Target, the ascorbate-specific IIB component of a Bacillaceae phosphotransferase system (possibly one domain of it): MNKKPEILMVCGAGLGSSFACEMNVEDVLKEQNMEAKLSHCDISTASSTPADVIVTGANFESQFKQYDIQIPIIYLQRMVDKNEIRDKLLPELEKL

Starting minibinder, 88 residues: SSEEEEEEEEEALEQEYIEVAEVMQERQKRFIRMVKNGEDKKEIKKFKKKLKRLVKESKKFARKGKSKGAKMVRKQIKALEKVLKKAS

Co-folded model of the target and the binder:
Amino acid sequence: MNKKPEILMVCGAGLGSSFACEMNVEDVLKEQNMEAKLSHCDISTASSTPADVIVTGANFESQFKQYDIQIPIIYLQRMVDKNEIRDKLLPELEKL
Amino acid sequence: SSEEEEEEEEEALEQEYIEVAEVMQERQKRFIRMVKNGEDKKEIKKFKKKLKRLVKESKKFARKGKSKGAKMVRKQIKALEKVLKKAS
């Protein structure tokens, strides 16, 4: 990884859940001694927000199909599950 | 069907509320542990700032929600506010 990846946490209803997810992602990155630029937004602004990868809840997948998003999107079954975050997020970060 | 889609959206929102409340509870426990263990004061202050922001964002998220999950979030907000005031 040659530079800090930009990771965008997205939810549909409000910023609270995406911020909570951001905190869990931060924990996983710290465990791995990795750095990244973390931000969060609602789904309506996700397509206009610069990022290298999007992390969101699997329950929003159908809503994301409405947007033309060209970067990888990681769908989490549980945003509180650090094992899932580690298993799905880290491989995508390695591809960057 | 639109009834299935509406039910799925309501369940998804409820799951989000529950997950936020879980994060709030875990972070409250971690903060209490940091203070009890006498961890570095700068690290405790940084963590406290993140908790205050979590409370602010959670209030926006749960402000008008009527579900069990929204009420759980508001309960965790009150618990965190008490802990934050005692630590000030």

Two binder helices meet a target surface where nonpolar F19, A20, M23, F60 and V80 lie among polar S17 and N59 and charged E26, D27 and R78. All structures and outcomes here come from computation, not experiment. Each round mutates the parent, the best design so far.

## Round 1

On helix 2, binder R53 rests on target F19, while S58 has no steady partner. Should R to K at position 53 with S to N at 58 weaken binding?

Prediction: No, it should bind better, and becomes the parent. Binder K53 stays on target F19, N58 reaches target G16, and L54 adds target A20. Closer packing may explain the gain, though neither mutation is tested alone.

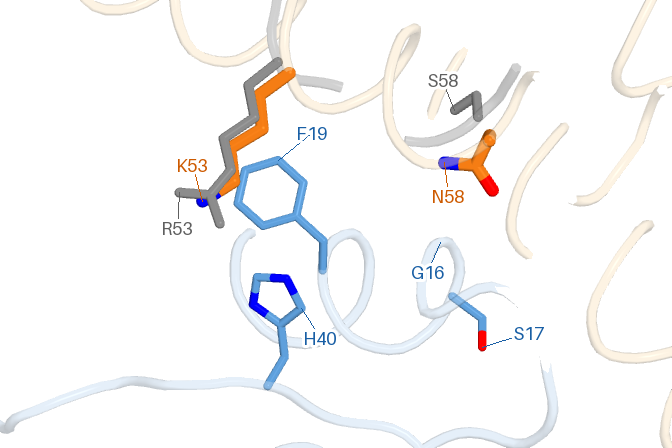
R to K at 53 and S to N at 58 near target G16 and F19, with old side chains gray, new ones orange and target residues blue. Throughout, dashed lines are the polar contacts of just the one model drawn; the text goes by what most predictions agree on, which may be fewer bonds.

## Round 2

Binder A12, on helix 1, touches target N59 and hydrogen-bonds to it through the backbone; L54 covers target F19, A20 and M23. What do A to N at position 12 and L to M at 54 do to affinity?

Prediction: They reduce it. Binder N12 loses the hydrogen bond, M54 misses target A20, and E19 loses its bond to the target M79 backbone. Branched leucine may fit this patch better.

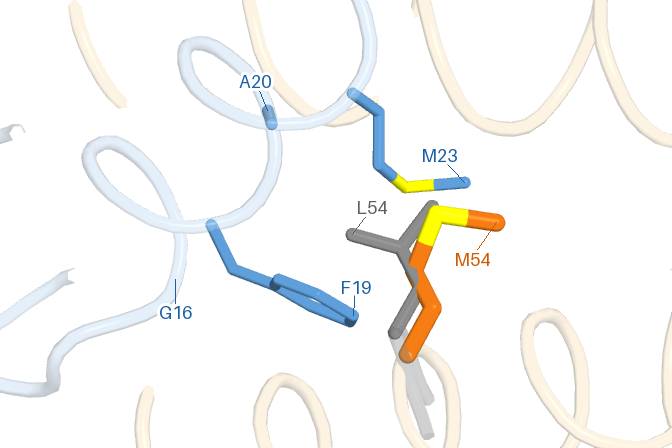
L to M at 54, with target F19, A20 and M23.

## Round 3

Binder E16 hydrogen-bonds to target S17 and touches F60; V23 sits on target A20; R27 bonds to target M23, N24 and D27. Is the binder improved by E to I at position 16, V to P at 23 and R to K at 27?

Prediction: It appears not; binding worsens greatly. The binder shifts, its I16 has no steady contact, and its K27 lacks the salt bridge to target D27. Proline probably also distorts helix 1.

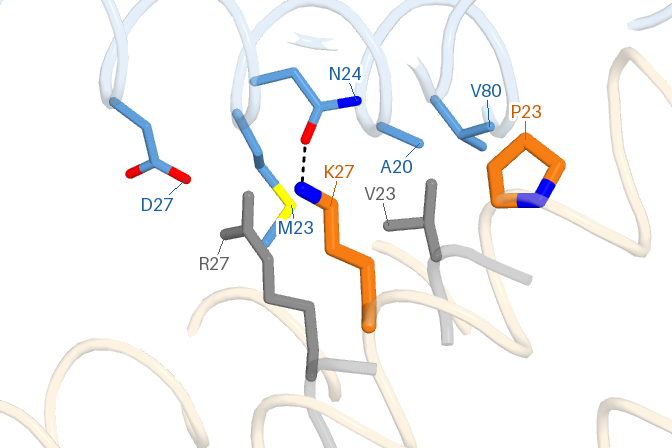
R to K at 27 and V to P at 23, with target A20, D27 and V80.

## Round 4

Binder K50 forms a salt bridge with target E26, and K53 and L54 both touch target F19. Is binding better or worse with K to I at position 50, K to R at 53 and L to A at 54?

Prediction: Far worse. Binder I50 only grazes the target, R53 keeps target F19, and A54 loses target A20 and M23. Alanine seems too small to cover the patch, and isoleucine cannot pair with a charge.

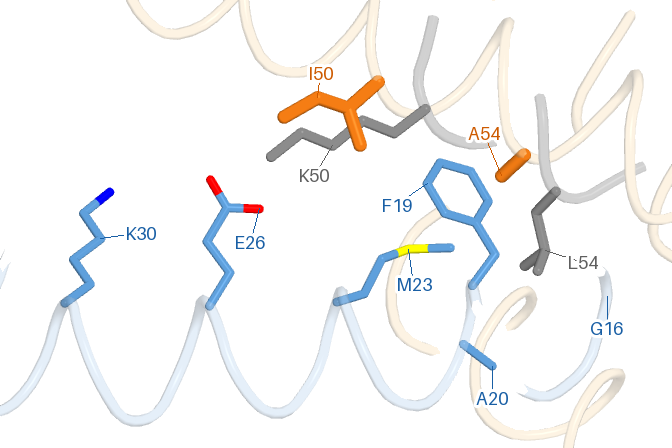
K to I at 50 and L to A at 54, with target F19, M23 and E26.

## Round 5

Binder E16 bonds to target S17, V23 touches target A20, and R30 pairs with target D27. Should E to R at position 16, V to Q at 23 and R to L at 30 weaken binding?

Prediction: Yes, greatly. No reliable binding arrangement emerges, so contacts cannot identify the cause. Reversing one charge and removing another may disrupt polar anchoring.

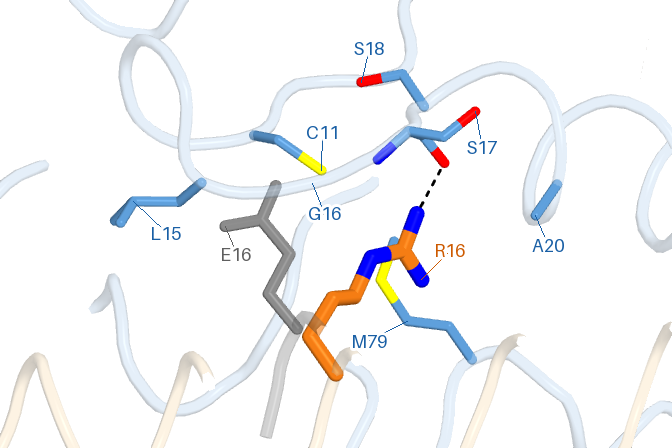
E to R at 16, with target C11, G16 and S17.

## Round 6

Binder A12 meets target N59, R30 pairs with target D27, and L54 covers the patch around target F19. How does affinity respond to A to P at position 12, R to E at 30 and L to Y at 54?

Prediction: It falls. Binder Y54 keeps leucine's partners, but P12 leaves target N59 and E30 brings a like charge near target D27. Lost contact and repulsion are plausible causes.

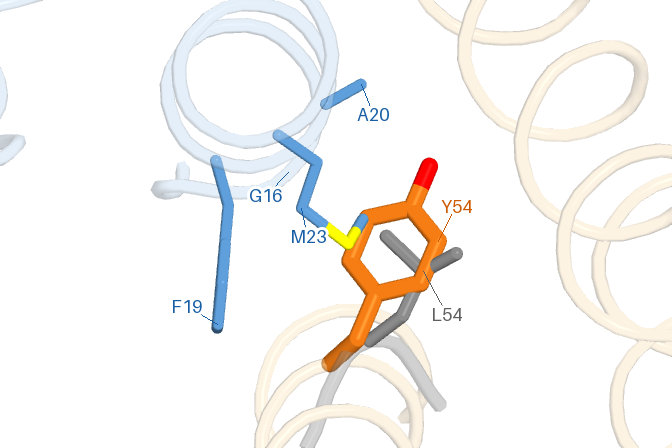
L to Y at 54, with target F19, A20 and M23.

## Round 7

Binder V20 touches target S17, R30 pairs with target D27, and K53 lies on target F19. Do V to I at position 20, R to P at 30 and K to R at 53 improve the binder?

Prediction: Apparently not; binding worsens. Binder I20 adds target G16 and R53 bonds to target H40, but P30 forfeits the salt bridge and L54 loses target M23. Those losses, and proline's strain on a helix, may outweigh the gains.

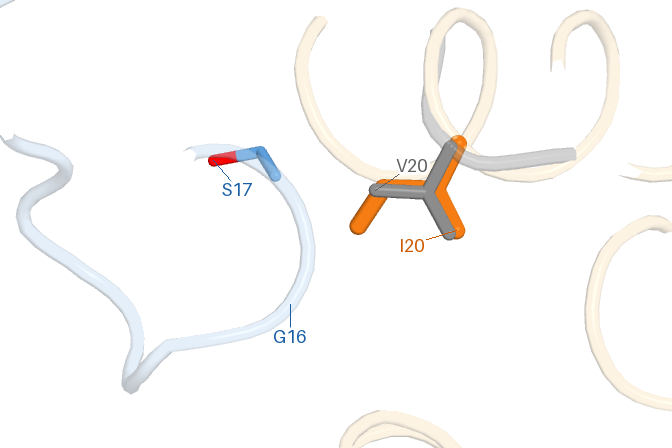
V to I at 20, with target G16 and S17.

## Round 8

Binder A12 and V23 sit against target N59 and A20, respectively. Do A to E at position 12 and V to Y at 23 leave binding better or worse?

Prediction: Far worse. The binder cannot be placed with confidence. Larger side chains may crowd these sites, but there are no contacts to confirm it.

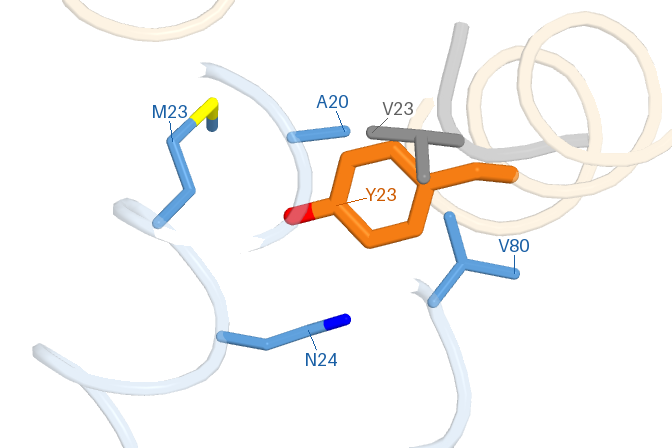
V to Y at 23, with target A20, M23 and V80.

## Round 9

Binder E19 bonds to the target M79 backbone and touches V80; V20 rests on target S17. Should E to S at position 19 with V to M at 20 bind worse than the parent?

Prediction: Yes, much worse. Binder M20 adds target G16, but S19 merely brushes target V80. Serine is probably too short for the backbone hydrogen bond.

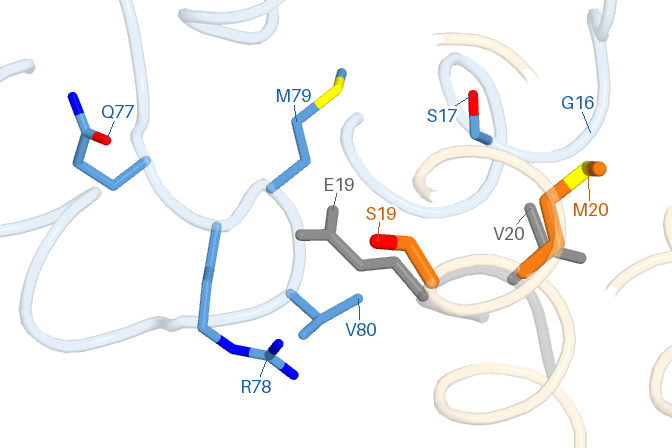
V to M at 20 and E to S at 19, with target S17, M79 and V80.

## Round 10

Binder E19, V23 and R30 engage target M79, A20 and D27, respectively. What happens to affinity with E to M at position 19, V to W at 23 and R to W at 30?

Prediction: It drops sharply. No trustworthy complex forms in the model. Losing two polar partners while adding bulk could be responsible.

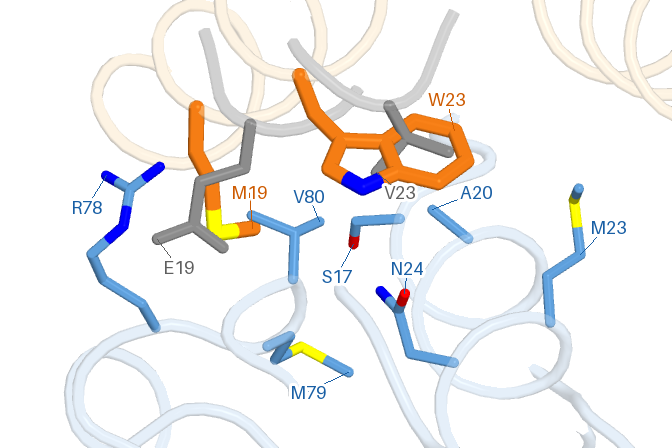
E to M at 19 and V to W at 23, with target A20, M79 and V80.

## Round 11

Binder E3 (helix 1), K46 (helix 2) and K64 (a loop) have no steady target partners. Is the binder improved by E to L at position 3, K to Y at 46 and K to G at 64?

Prediction: It appears so, and this becomes the parent. Binder Y46 lies against target E26 and hydrogen-bonds to it, while K50 gives up that partner and leaves the like charge of target K30. Tyrosine is the likeliest contributor, since the other two mutations make no contact.

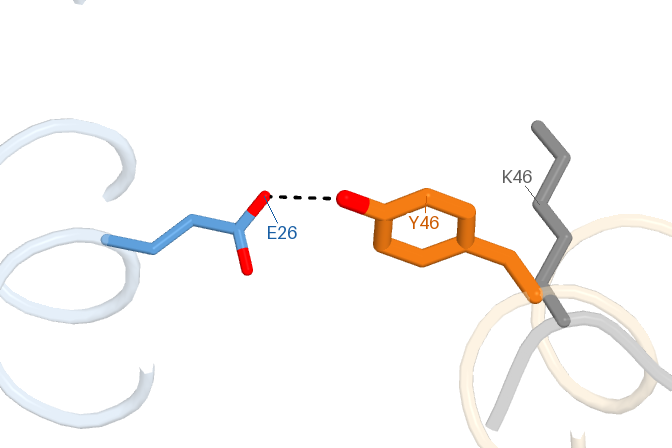
K to Y at 46, with target E26.

## Round 12

Binder E9 has no steady partner, E57 bonds to target H40, and F61 grazes target G14. Is binding better or worse with E to L at position 9, E to L at 57 and F to M at 61?

Prediction: Better, and all three carry forward. Binder L9 meets target F60, L57 covers target L15 and F19, and M61 meets target A13. Binder A12 and L13 also reach target F60. Burying more nonpolar surface probably outweighs the lost hydrogen bonds.

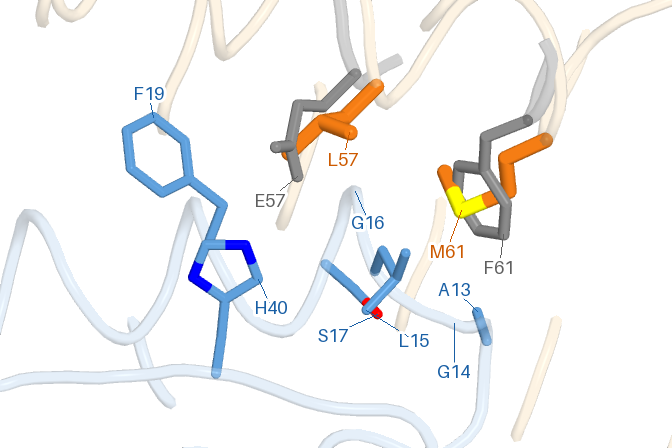
E to L at 57 and F to M at 61, with target A13, L15, F19 and H40.

## Round 13

Binder K50 now touches target F19 and pairs with target E22; L57 covers target L15 and F19. Should K to V at position 50 with L to H at 57 weaken binding?

Prediction: Yes, considerably. Binder V50 touches target M23 but makes no salt bridge, H57 loses target L15, and Y46 loses its hydrogen bond. Histidine may be too polar here.

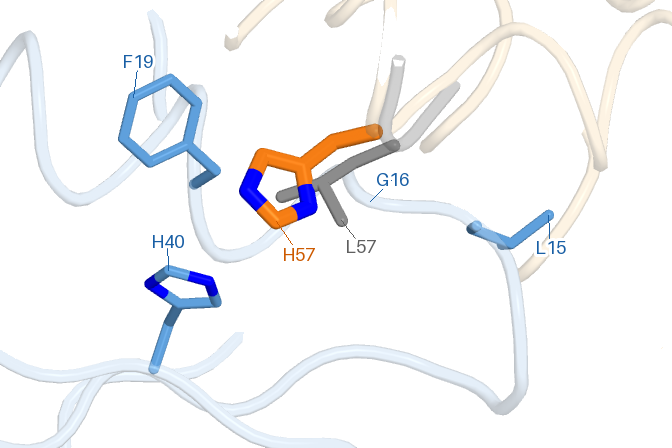
L to H at 57, with target L15, F19 and H40.

## Round 14

Binder E22 pairs with target R78, V23 touches target A20, and L57 covers target L15 and F19. What do E to A at position 22, V to A at 23 and L to M at 57 do to affinity?

Prediction: They reduce it greatly. Binder M57 retains its partners and adds target H40, but both alanines lose nearly all contact, making them the likelier cause. Binder E19 takes over target R78, apparently without compensating.

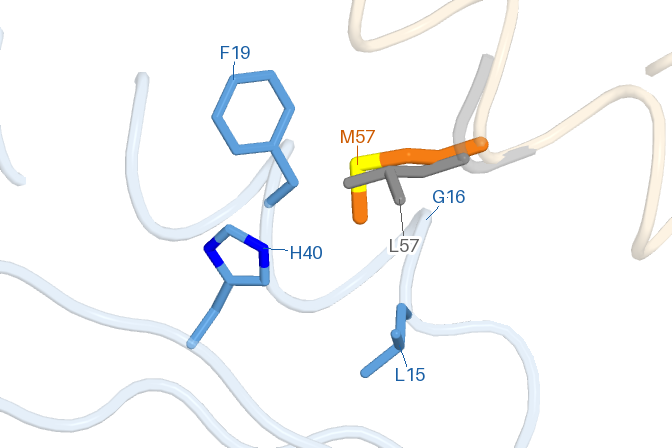
L to M at 57, with target L15, F19 and H40.

## Round 15

Binder V23 touches target A20, K50 pairs with target E22, and L51 skims target M23. Do V to A at position 23, K to L at 50 and L to F at 51 improve the binder?

Prediction: It appears not; binding is far worse. The binder's placement is uncertain, so contacts offer no explanation. Other variants lacking binder V23 or K50 also fare badly.

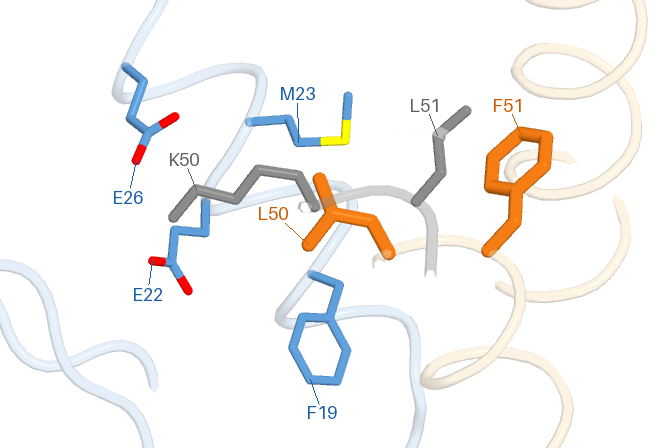
K to L at 50 and L to F at 51, with target F19, E22 and M23.

## Round 16

Binder L13 touches target A13 and F60, R27 bonds to target M23, N24 and D27, and N58 bonds to the target G16 backbone. Is binding better or worse with L to Y at position 13, R to N at 27 and N to S at 58?

Prediction: Neither; it looks about equal, and the parent stays. Binder N27 and S58 lose those bonds, while Y13 adds target G12. Extra packing may offset the losses.

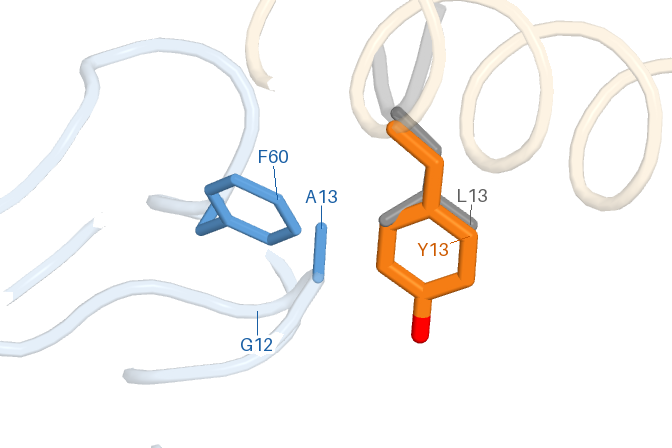
L to Y at 13, with target G12, A13 and F60.

## What the target wants

The best design combines the mutations of rounds 1, 11 and 12 and is predicted to bind far better than the start: SSLEEEEELEEALEQEYIEVAEVMQERQKRFIRMVKNGEDKKEIKYFKKKLKKLVKLNKKMARGGKSKGAKMVRKQIKALEKVLKKAS

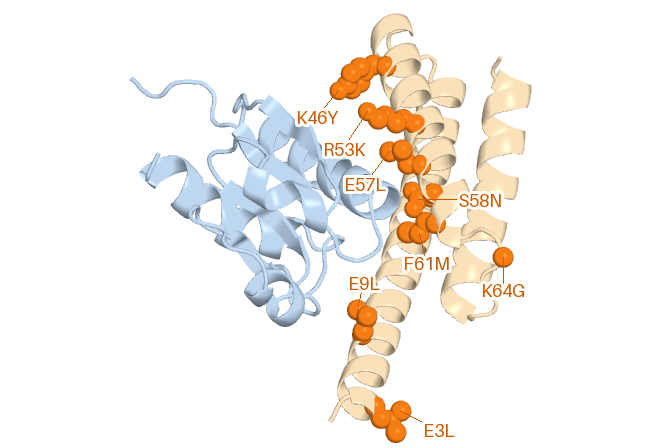
The final complex, with target pale blue, binder pale orange and side chains changed from the start as orange spheres.

The predictions favor nonpolar cover on two target patches: binder L54 and L57 over target L15, F19, A20 and M23, and binder L9, A12, L13 and M61 around target A13 and F60. Compact valines suit binder positions 20 and 23; every variant replacing V23, whether with something larger or smaller, is predicted to bind far worse.

Around these, they favor binder acids at 16, 19 and 22, facing target S17, the M79 backbone and R78, and bases at 30 and 50, facing target D27 and E22. Tyrosine at binder position 46 suits target E26. Binder R27 and N58 add hydrogen bonds but appear replaceable alongside Y13.

The predictions argue against helix prolines, an acid facing target D27, and shortened or nonpolar replacements for the charged anchors. Because mutations always come in groups, each single-position preference remains an inference.